Changing an antibody Fv against a DNA-binding HTH domain-containing protein

The target is a DNA-binding HTH domain-containing protein from Candidatus Regiella insecticola.

Target sequence: MKVFFIDDFSPYLELFPELSKTQLKIFVMYGHGITPERITLELNITLNTFYSHIKYIKDKYQVDSSSELRGIFYARRDSHYMRSLKKLTRKI

Starting Fv: VH: EVQLVESGGGLVQPGGSLRLSCAASGYTFSKNWLHWVRQAPGKGLEWVGMIFAGESLNRFNPNFKDRFTISADTSKNTAYLQMNSLRAEDTAVYYCATPLSPGVDFDYWGQGTLVTVSS VL: DIQMTQSPSSLSASVGDRVTITCKSSQSLLFEDGSRNFLAWYQQKPGKAPKLLIYWASKLQSGVPSRFSGSGSGTDFTLTISSLQPEDFATYYCQQDYSMPLTFGQGTKVEIK

Predicted starting complex, target first:
């Protein structure tokens, strides 16, 4: 589906090296606000499988809520972008 | 009390159409998935598809190749299975089922409705 | 699609017997952290809708007699009835919910001698 077209997850691999390929895809979509129902359709997984991955990711990052989990996603993504920007500006 | 009641089954000729209904009660219909599962006489169970009623998101077993559609009316707490281009092999009891417990897909079932496709 | 194969297709047993039914999946149903398997068992009596017995391969559904148990992991699973009762005459199905489409085994019919 072109609307939810994130078929290149390679930019996120270095952000979350501790996650499996499936977990990375789930976390990227989930962090961007895509609903569980739509994620399960996109990845061809069951809802039971989806929430098992979410529980695993929450346990991995030691958080209890979806709000905190999304906070982890944005904080790590933003930190990476700030570091990358800093490197680029030093070259200039 | 969770209840699922199928209706609309009957005799239909090959190539015909039929709409089945699943009336749901005792739980929040719009916030749950509802499944259709069928069973040909003397045969095993086959998953037909499912719908998330609140957003009309649905998924089908590929074996049905767009002949069936699933819809829901949240104001009536009712899901529908529209069956088109019916074939003799579609003769079955059709059940609706809903997953209301963690870790399961089919913990509540209706009684089933029989669809017979015969000339 | 994940194929589910049950054996035997039917069996006859006496009241009090220990009965085992096996289910094989064409790919692993084990979650990545090893914590659970996405397999359920159902009982269906003639003319009735199926009834959930076991989920996550080994978790007993509320209200199901303790003589029913599930075991196995990965691709190989077993439903055990420790002491068969007259009311256990039924067909039993395994079902995977690891990935879509949801699929069932072909069923195992248990007949009381």
């Amino acid at each position: 589906m072109k609307v939810f077209f994130i078929d290149d997850f390679s930019p996120y691999l270095e952000l979350f090296p501790e996650l499996s390929k499936t977990q990375l895809k789930i976390f990227v979509m989930y962090g961007h606000g895509i609903t569980p129902e739509r994620i399960t359709l996109e990845l061809n997984i069951t809802l039971n499988t989806f929430y098992s991955h979410i529980k695993y990711i929450k346990d991995k990052y030691q958080v209890d809520s979806s709000s905190e989990l999304r906070g982890i996603f944005y904080a790590r993504r933003d930190s990476h972008y700030m570091r990358s920007l800093k490197k680029l500006t030093r070259k200039i | 009390e969770v209840q699922l009641v199928e209706s609309g089954g009957g005799l239909v000729q090959p190539g015909g159409s039929l709409r089945l209904s699943c009336a749901a009660s005792g739980y929040t219909f719009s916030k749950n998935w509802l499944h259709w599962v069928r069973q040909a006489p003397g045969k095993g169970l086959e998953w037909v598809g499912m719908i998330f009623a609140g957003e009309s998101l649905n998924r089908f077993n590929p074996n049905f190749k767009d002949r069936f559609t699933i819809s829901a009316d949240t104001s009536k707490n009712t899901a529908y299975l529209q069956m088109n281009s019916l074939r003799a092999e579609d003769t079955a009891v059709y059940y609706c089922a809903t997953p209301l417990s963690p870790g399961v897909d089919f913990d509540y079932w209706g009684q089933g409705t029989l669809v017979t496709v015969s000339s | 699609d994940i194929q589910m194969t049950q054996s035997p297709s039917s069996l006859s047993a006496s009241v009090g017997d220990r009965v085992t039914i096996t289910c094989k999946s064409s790919q692993s149903l084990l979650f990545e952290d090893g914590s659970r398997n996405f397999l359920a068992w159902y009982q269906q009596k003639p003319g009735k809708a199926p009834k959930l017995l076991i989920y996550w391969a080994s978790k007993l559904q509320s209200g199901v007699p303790s003589r029913f148990s599930g075991s196995g992991s990965g691709t190989d699973f077993t439903l055990t009835i420790s002491s068969l009762q007259p009311e256990d005459f039924a067909t039993y199905y395994c079902q995977q919910d690891y990935s879509m489409p949801l699929t069932f085994g072909q069923g195992t019919k248990v007949e009381i001698k």

Every structure and effect described here comes from computational prediction, not from measurement.

1. The first round makes VL p.Ser99Leu (numbering runs sequentially along each chain). This CDR-L3 serine only grazes target Asn44 and Thr46. Once the change is introduced, the predicted interaction strengthens, and the leucine is carried forward. It rests against target Ile45, while VL Met100 gains packing and a backbone hydrogen bond with target Asn44, and VL Tyr98 settles against target Thr49. Pairing two hydrophobic side chains probably helps seat the loop.

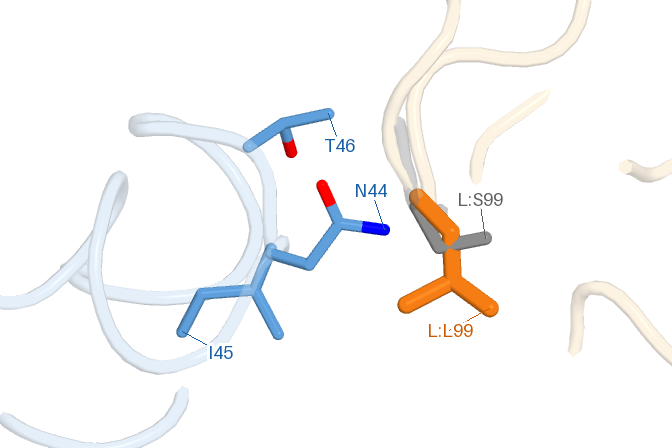
VL p.Ser99Leu, with the old side chain in gray, the new one in orange, and target Asn44, Ile45 and Thr46 in blue. Here and below, any dashes link polar atoms that lie close in one sampled model; the text goes by what most predictions agree on, which may be fewer bonds.

2. Next comes VL p.Phe31Ile + p.Tyr98Leu. The CDR-L1 phenylalanine lies against target Ser52, His53 and Tyr56; the CDR-L3 tyrosine touches target Thr49 and hydrogen-bonds through its backbone to Thr46 and Thr49. Introducing the pair lowers predicted affinity, so it is dropped. The isoleucine misses target Tyr56, the leucine retains only the bond to Thr49, and VL Arg36 loses its hydrogen bond to target Ser52. Removing either ring could be responsible.

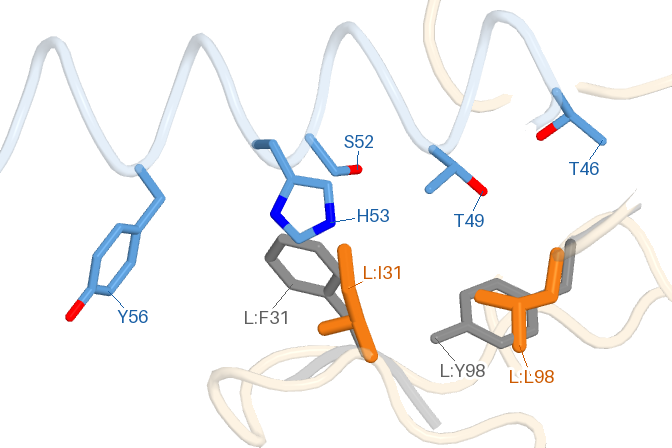
VL p.Phe31Ile + p.Tyr98Leu beside target Thr46, Thr49, Ser52, His53 and Tyr56.

3. VL p.Asp33Ala + p.Leu102Val shortens a CDR-L1 aspartate that leans on target Tyr56 and a CDR-L3 leucine that brushes target Thr46. Introducing both is expected to lower binding sharply, and neither is kept. The complex cannot be modelled with confidence, so contacts offer no explanation.

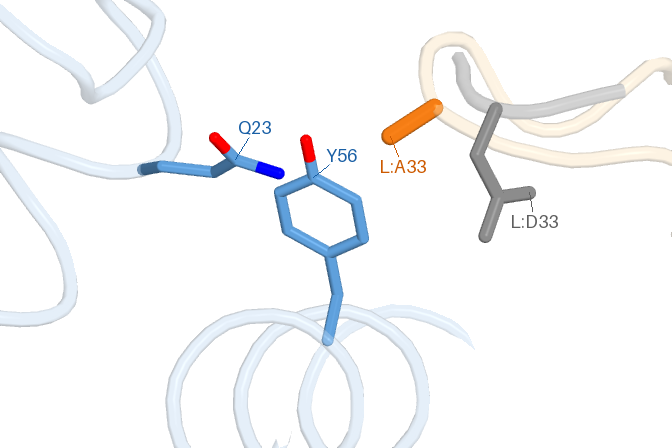
VL p.Asp33Ala near target Gln23 and Tyr56.

4. VL p.Phe31Ser + p.Tyr98Glu puts polar side chains in place of two rings, the first touching target Ser52, His53 and Tyr56, the second target Thr49. Against the best design so far, the pair is predicted to make a poorer binder and is set aside. The serine hardly reaches target Ser52, the glutamate keeps the backbone bonds without the packing, and VL Arg36 again loses its bond. Reduced packing along the target helix is a plausible cause.

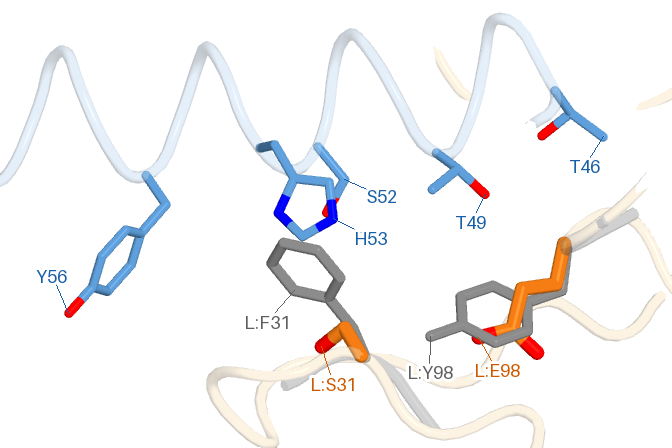
VL p.Phe31Ser + p.Tyr98Glu with target Thr46, Thr49, Ser52, His53 and Tyr56.

5. This round tries VH p.Arg59His + VL p.Asp33Glu. The CDR-H2 arginine lies along target Leu41, hydrogen-bonding to its backbone and to target Asn44; the aspartate touches target Tyr56. If the binder takes on both, engagement will likely be impaired, so they are left out. The histidine loses the backbone bond. The glutamate adds a bond to target Gln23, but VL Glu32 releases target Ser20 and VL Met100 leaves target Thr46. These losses may outweigh the gain.

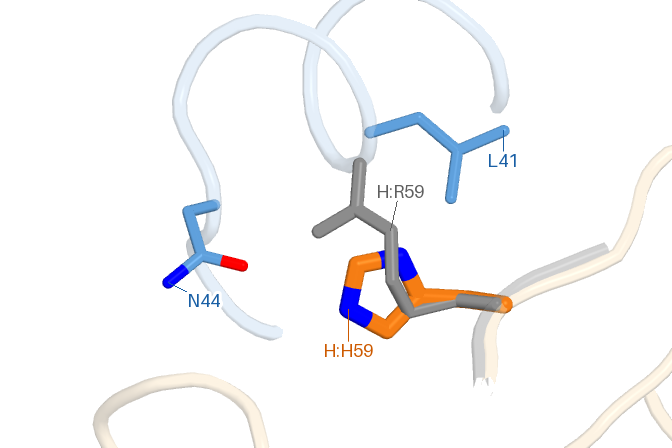
VH p.Arg59His beside target Leu41 and Asn44.

6. VH p.Gly103Tyr + VL p.Gly34Leu replaces two glycines. The first, in CDR-H3, bonds through its backbone to target Asn48; the second, in CDR-L1, has no stable contact. Introducing them increases predicted affinity, and both are carried forward. The tyrosine keeps the bond and meets target Asn48 and Tyr51. The leucine covers target Ser52, Lys55 and Tyr56, the last of which VL Phe31 gives up. Either new side chain could help by burying more helix surface.

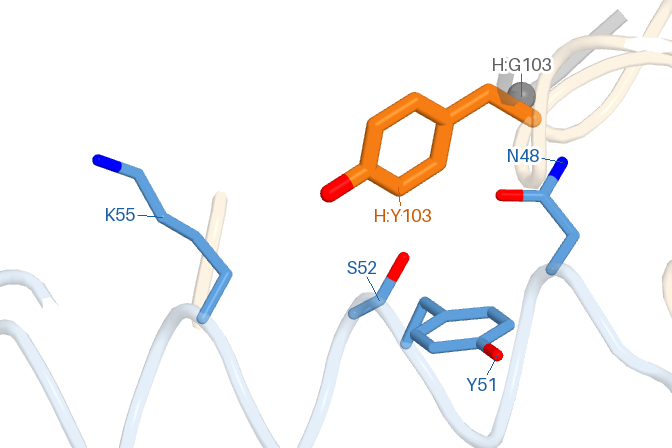
VH p.Gly103Tyr with target Asn48, Tyr51, Ser52 and Lys55.

7. In VH p.Asn58Lys + VL p.Asp97Ile, the CDR-H2 asparagine skims target Leu41, while the CDR-L3 aspartate touches and hydrogen-bonds to target Asn48, its backbone bonding to target Thr46. Once these are introduced, the modelled interaction strengthens, and both stay. The lysine remains peripheral. The isoleucine rests on target Asn48 and bonds through its backbone to both Thr46 and Asn48. VH Pro102 also bonds to target Asn48, replacing VH Tyr103, which leaves target Tyr51 too. A better fit around that asparagine may explain the gain, though neither change is tested alone.

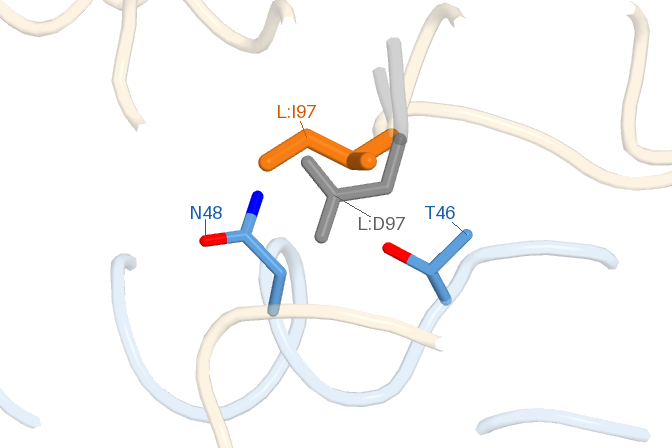
VL p.Asp97Ile beside target Thr46 and Asn48.

8. VL p.Met100Leu alters a CDR-L3 residue that contacts target Leu41 and Asn44 and makes backbone bonds to the latter. Introducing it keeps predicted affinity about the same, and the methionine stays. Leucine loses target Leu41 but preserves the Asn44 contacts, suggesting that these matter more.

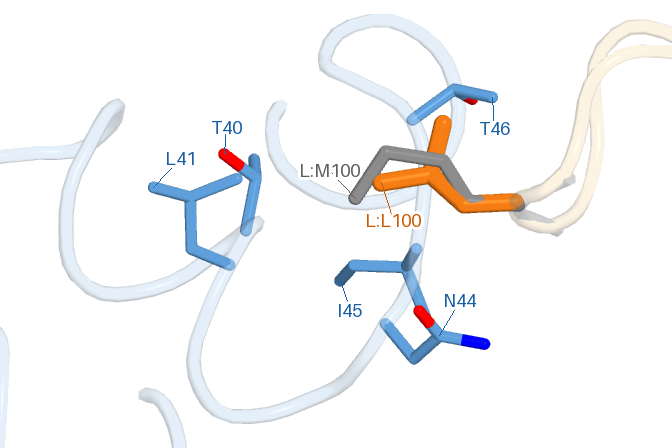
VL p.Met100Leu with target Thr40, Leu41, Asn44, Ile45 and Thr46.

9. VL p.Tyr98Leu now comes alone, replacing the tyrosine that sits against target Thr49 and makes backbone bonds to Thr46 and Thr49. Introducing it is expected to lower binding greatly, so the tyrosine is retained. No reliable bound arrangement emerges. The ring may support the loop shape that presents those backbone groups.

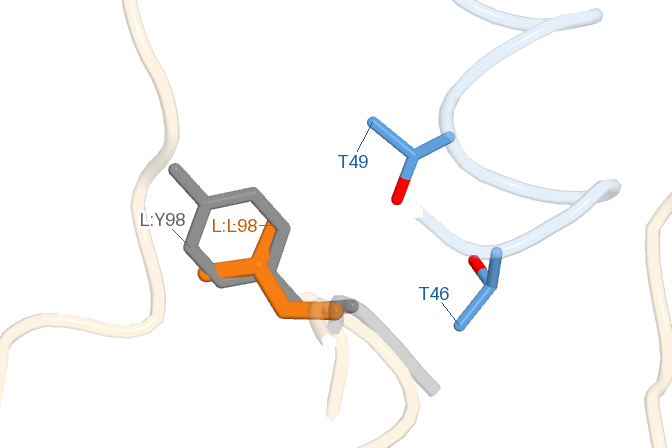
VL p.Tyr98Leu near target Thr46 and Thr49.

10. VH p.Trp33Glu replaces a CDR-H1 tryptophan nestled against target Glu37, Leu41 and Leu47. Against the best design so far, it is predicted to make a far poorer binder and is discarded. The new contacts are too uncertain to read, but glutamate removes a broad hydrophobic surface and would probably repel target Glu37.

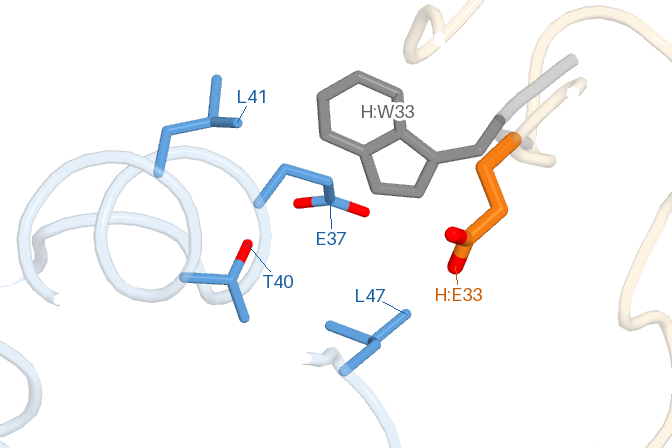
VH p.Trp33Glu with target Glu37, Thr40, Leu41 and Leu47.

11. VH p.Phe52Tyr + VL p.Asp33Ser alters a CDR-H2 ring touching target Glu37 and the aspartate that now bonds to target Gln23 while touching Tyr56. If the binder takes on the pair, engagement will likely be impaired, so it is not adopted. Both replacements keep their contacts and VL Met100 gains target Ile45, but VL Arg36 loses its bond to target Ser52. That indirect loss may contribute; contacts at the changed positions do not explain the result.

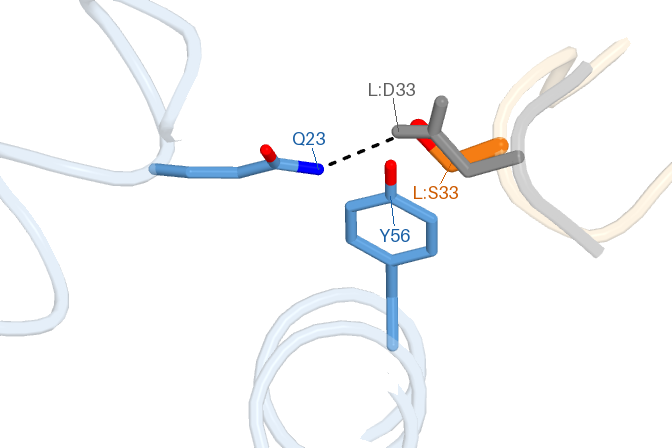
VL p.Asp33Ser beside target Gln23 and Tyr56.

12. VL p.Leu34Lys swaps the leucine covering target Ser52, Lys55 and Tyr56. Introducing it decreases computed affinity steeply, and the leucine stays. The lysine finds no lasting contact, VL Asp33 loses its bond to target Gln23, and VH Pro102 and VL Ile97 lose theirs to target Asn48. Lost hydrophobic packing is the likely cause, perhaps compounded by repulsion from target Lys55.

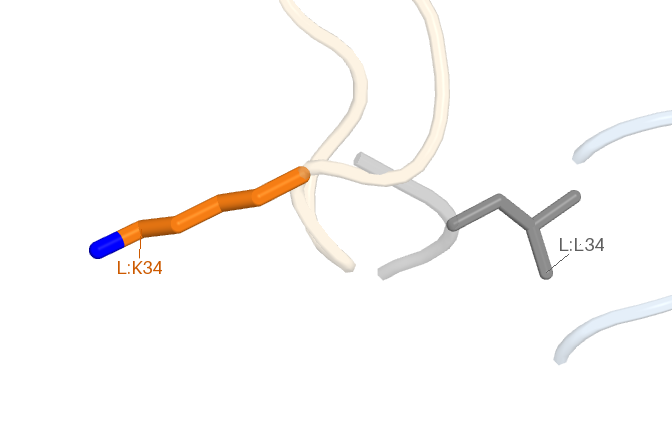
VL p.Leu34Lys, with the previous binder overlaid on the new pose.

13. VL p.Phe31Tyr + p.Trp56Tyr changes the ring against target Ser52 and His53 and a CDR-L2 tryptophan that hydrogen-bonds to target Asn48. Once both are introduced, the predicted interaction weakens greatly, and they are dropped. With no dependable placement of the Fv, the cause is unresolved, although aromatic residues appear not to be freely interchangeable here.

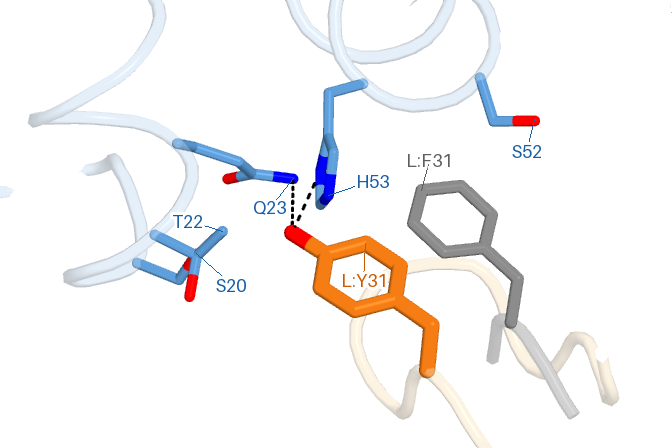
VL p.Phe31Tyr with target Ser20, Thr22, Gln23, Ser52 and His53.

14. VH p.Phe52Tyr + VL p.Tyr98Leu revisits the rings lying against target Glu37 and Thr49, respectively. Introducing this combination lowers predicted affinity sharply, so neither is kept. The bound geometry is uncertain, but round 9 suggests that the VL change could suffice to explain the fall.

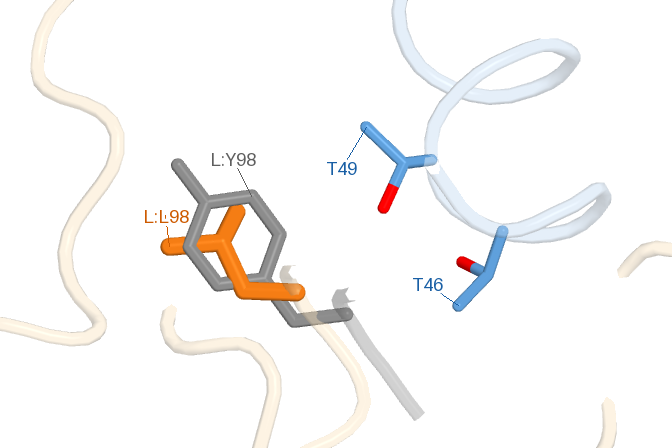
VL p.Tyr98Leu beside target Thr46 and Thr49.

15. VL p.Phe38Val replaces a CDR-L1 ring spanning target Asn48, Thr49 and Ser52. Introducing it is expected to lower binding severely, and the phenylalanine remains. No trustworthy complex results; valine is probably too short to cover this turn of helix.

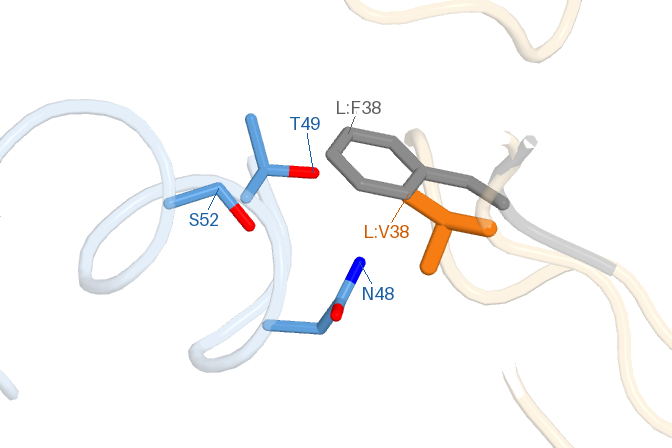
VL p.Phe38Val overlaid on the earlier design's pose, with target Asn48, Thr49 and Ser52.

16. VL p.Leu34Asn puts a neutral, polar residue of similar size where leucine meets target Ser52, Lys55 and Tyr56. Against the best design so far, it is predicted to make a much poorer binder and is rejected. The asparagine holds no steady contact, and the bonds lost in round 12 disappear again, although VL Glu32 gains one to target Gln23. Since charged and neutral replacements fare alike, hydrophobic packing seems to be what counts.

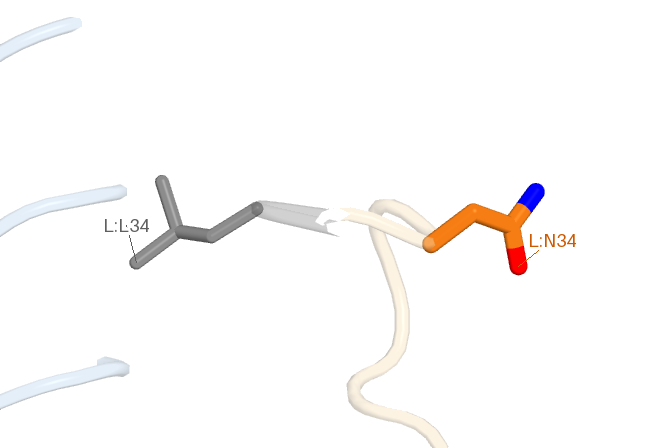
VL p.Leu34Asn, with the previous binder overlaid on the new pose.

The best design overall comes from round 7 and carries VH p.Asn58Lys + p.Gly103Tyr and VL p.Gly34Leu + p.Asp97Ile + p.Ser99Leu. It is predicted to bind far better than the starting Fv, with moderate confidence in the modelled interface.

Final Fv: VH: EVQLVESGGGLVQPGGSLRLSCAASGYTFSKNWLHWVRQAPGKGLEWVGMIFAGESLKRFNPNFKDRFTISADTSKNTAYLQMNSLRAEDTAVYYCATPLSPYVDFDYWGQGTLVTVSS VL: DIQMTQSPSSLSASVGDRVTITCKSSQSLLFEDLSRNFLAWYQQKPGKAPKLLIYWASKLQSGVPSRFSGSGSGTDFTLTISSLQPEDFATYYCQQIYLMPLTFGQGTKVEIK

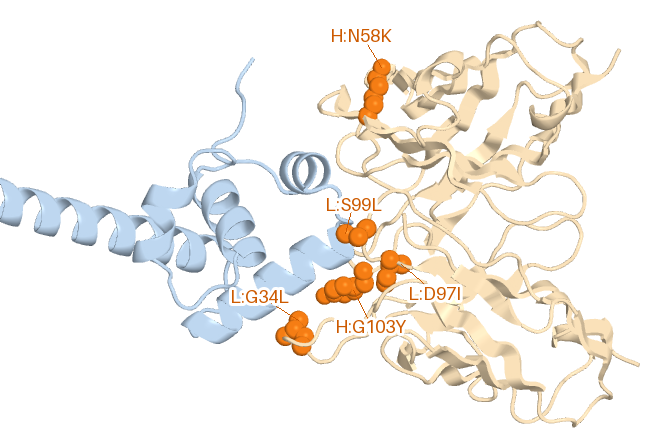
The whole final complex, with the target in pale blue, the binder in pale orange and side chains that differ from the start as orange spheres.

The predictions favor hydrophobic cover along the target from Ile45 to Tyr56. The clearest support is for leucine at VL 34 and 99 and for the rings of VL Phe38 and Tyr98, along with VH Trp33 over target Glu37, Leu41 and Leu47. CDR-L3 adds backbone hydrogen bonds to target Asn44, Thr46, Asn48 and Thr49, and VL 100 accepts methionine or leucine. On the less direct evidence of paired changes, the predictions also favor keeping VH Phe52, Lys58, Arg59 and Tyr103 and VL Phe31, Asp33, Trp56 and Ile97. They argue against polar side chains at VL 34, an acidic one at VH 33, smaller aliphatic replacements for VL Phe38 or Tyr98, and changes that disturb the hydrogen bonds to target Asn48 and Ser52 without replacing them.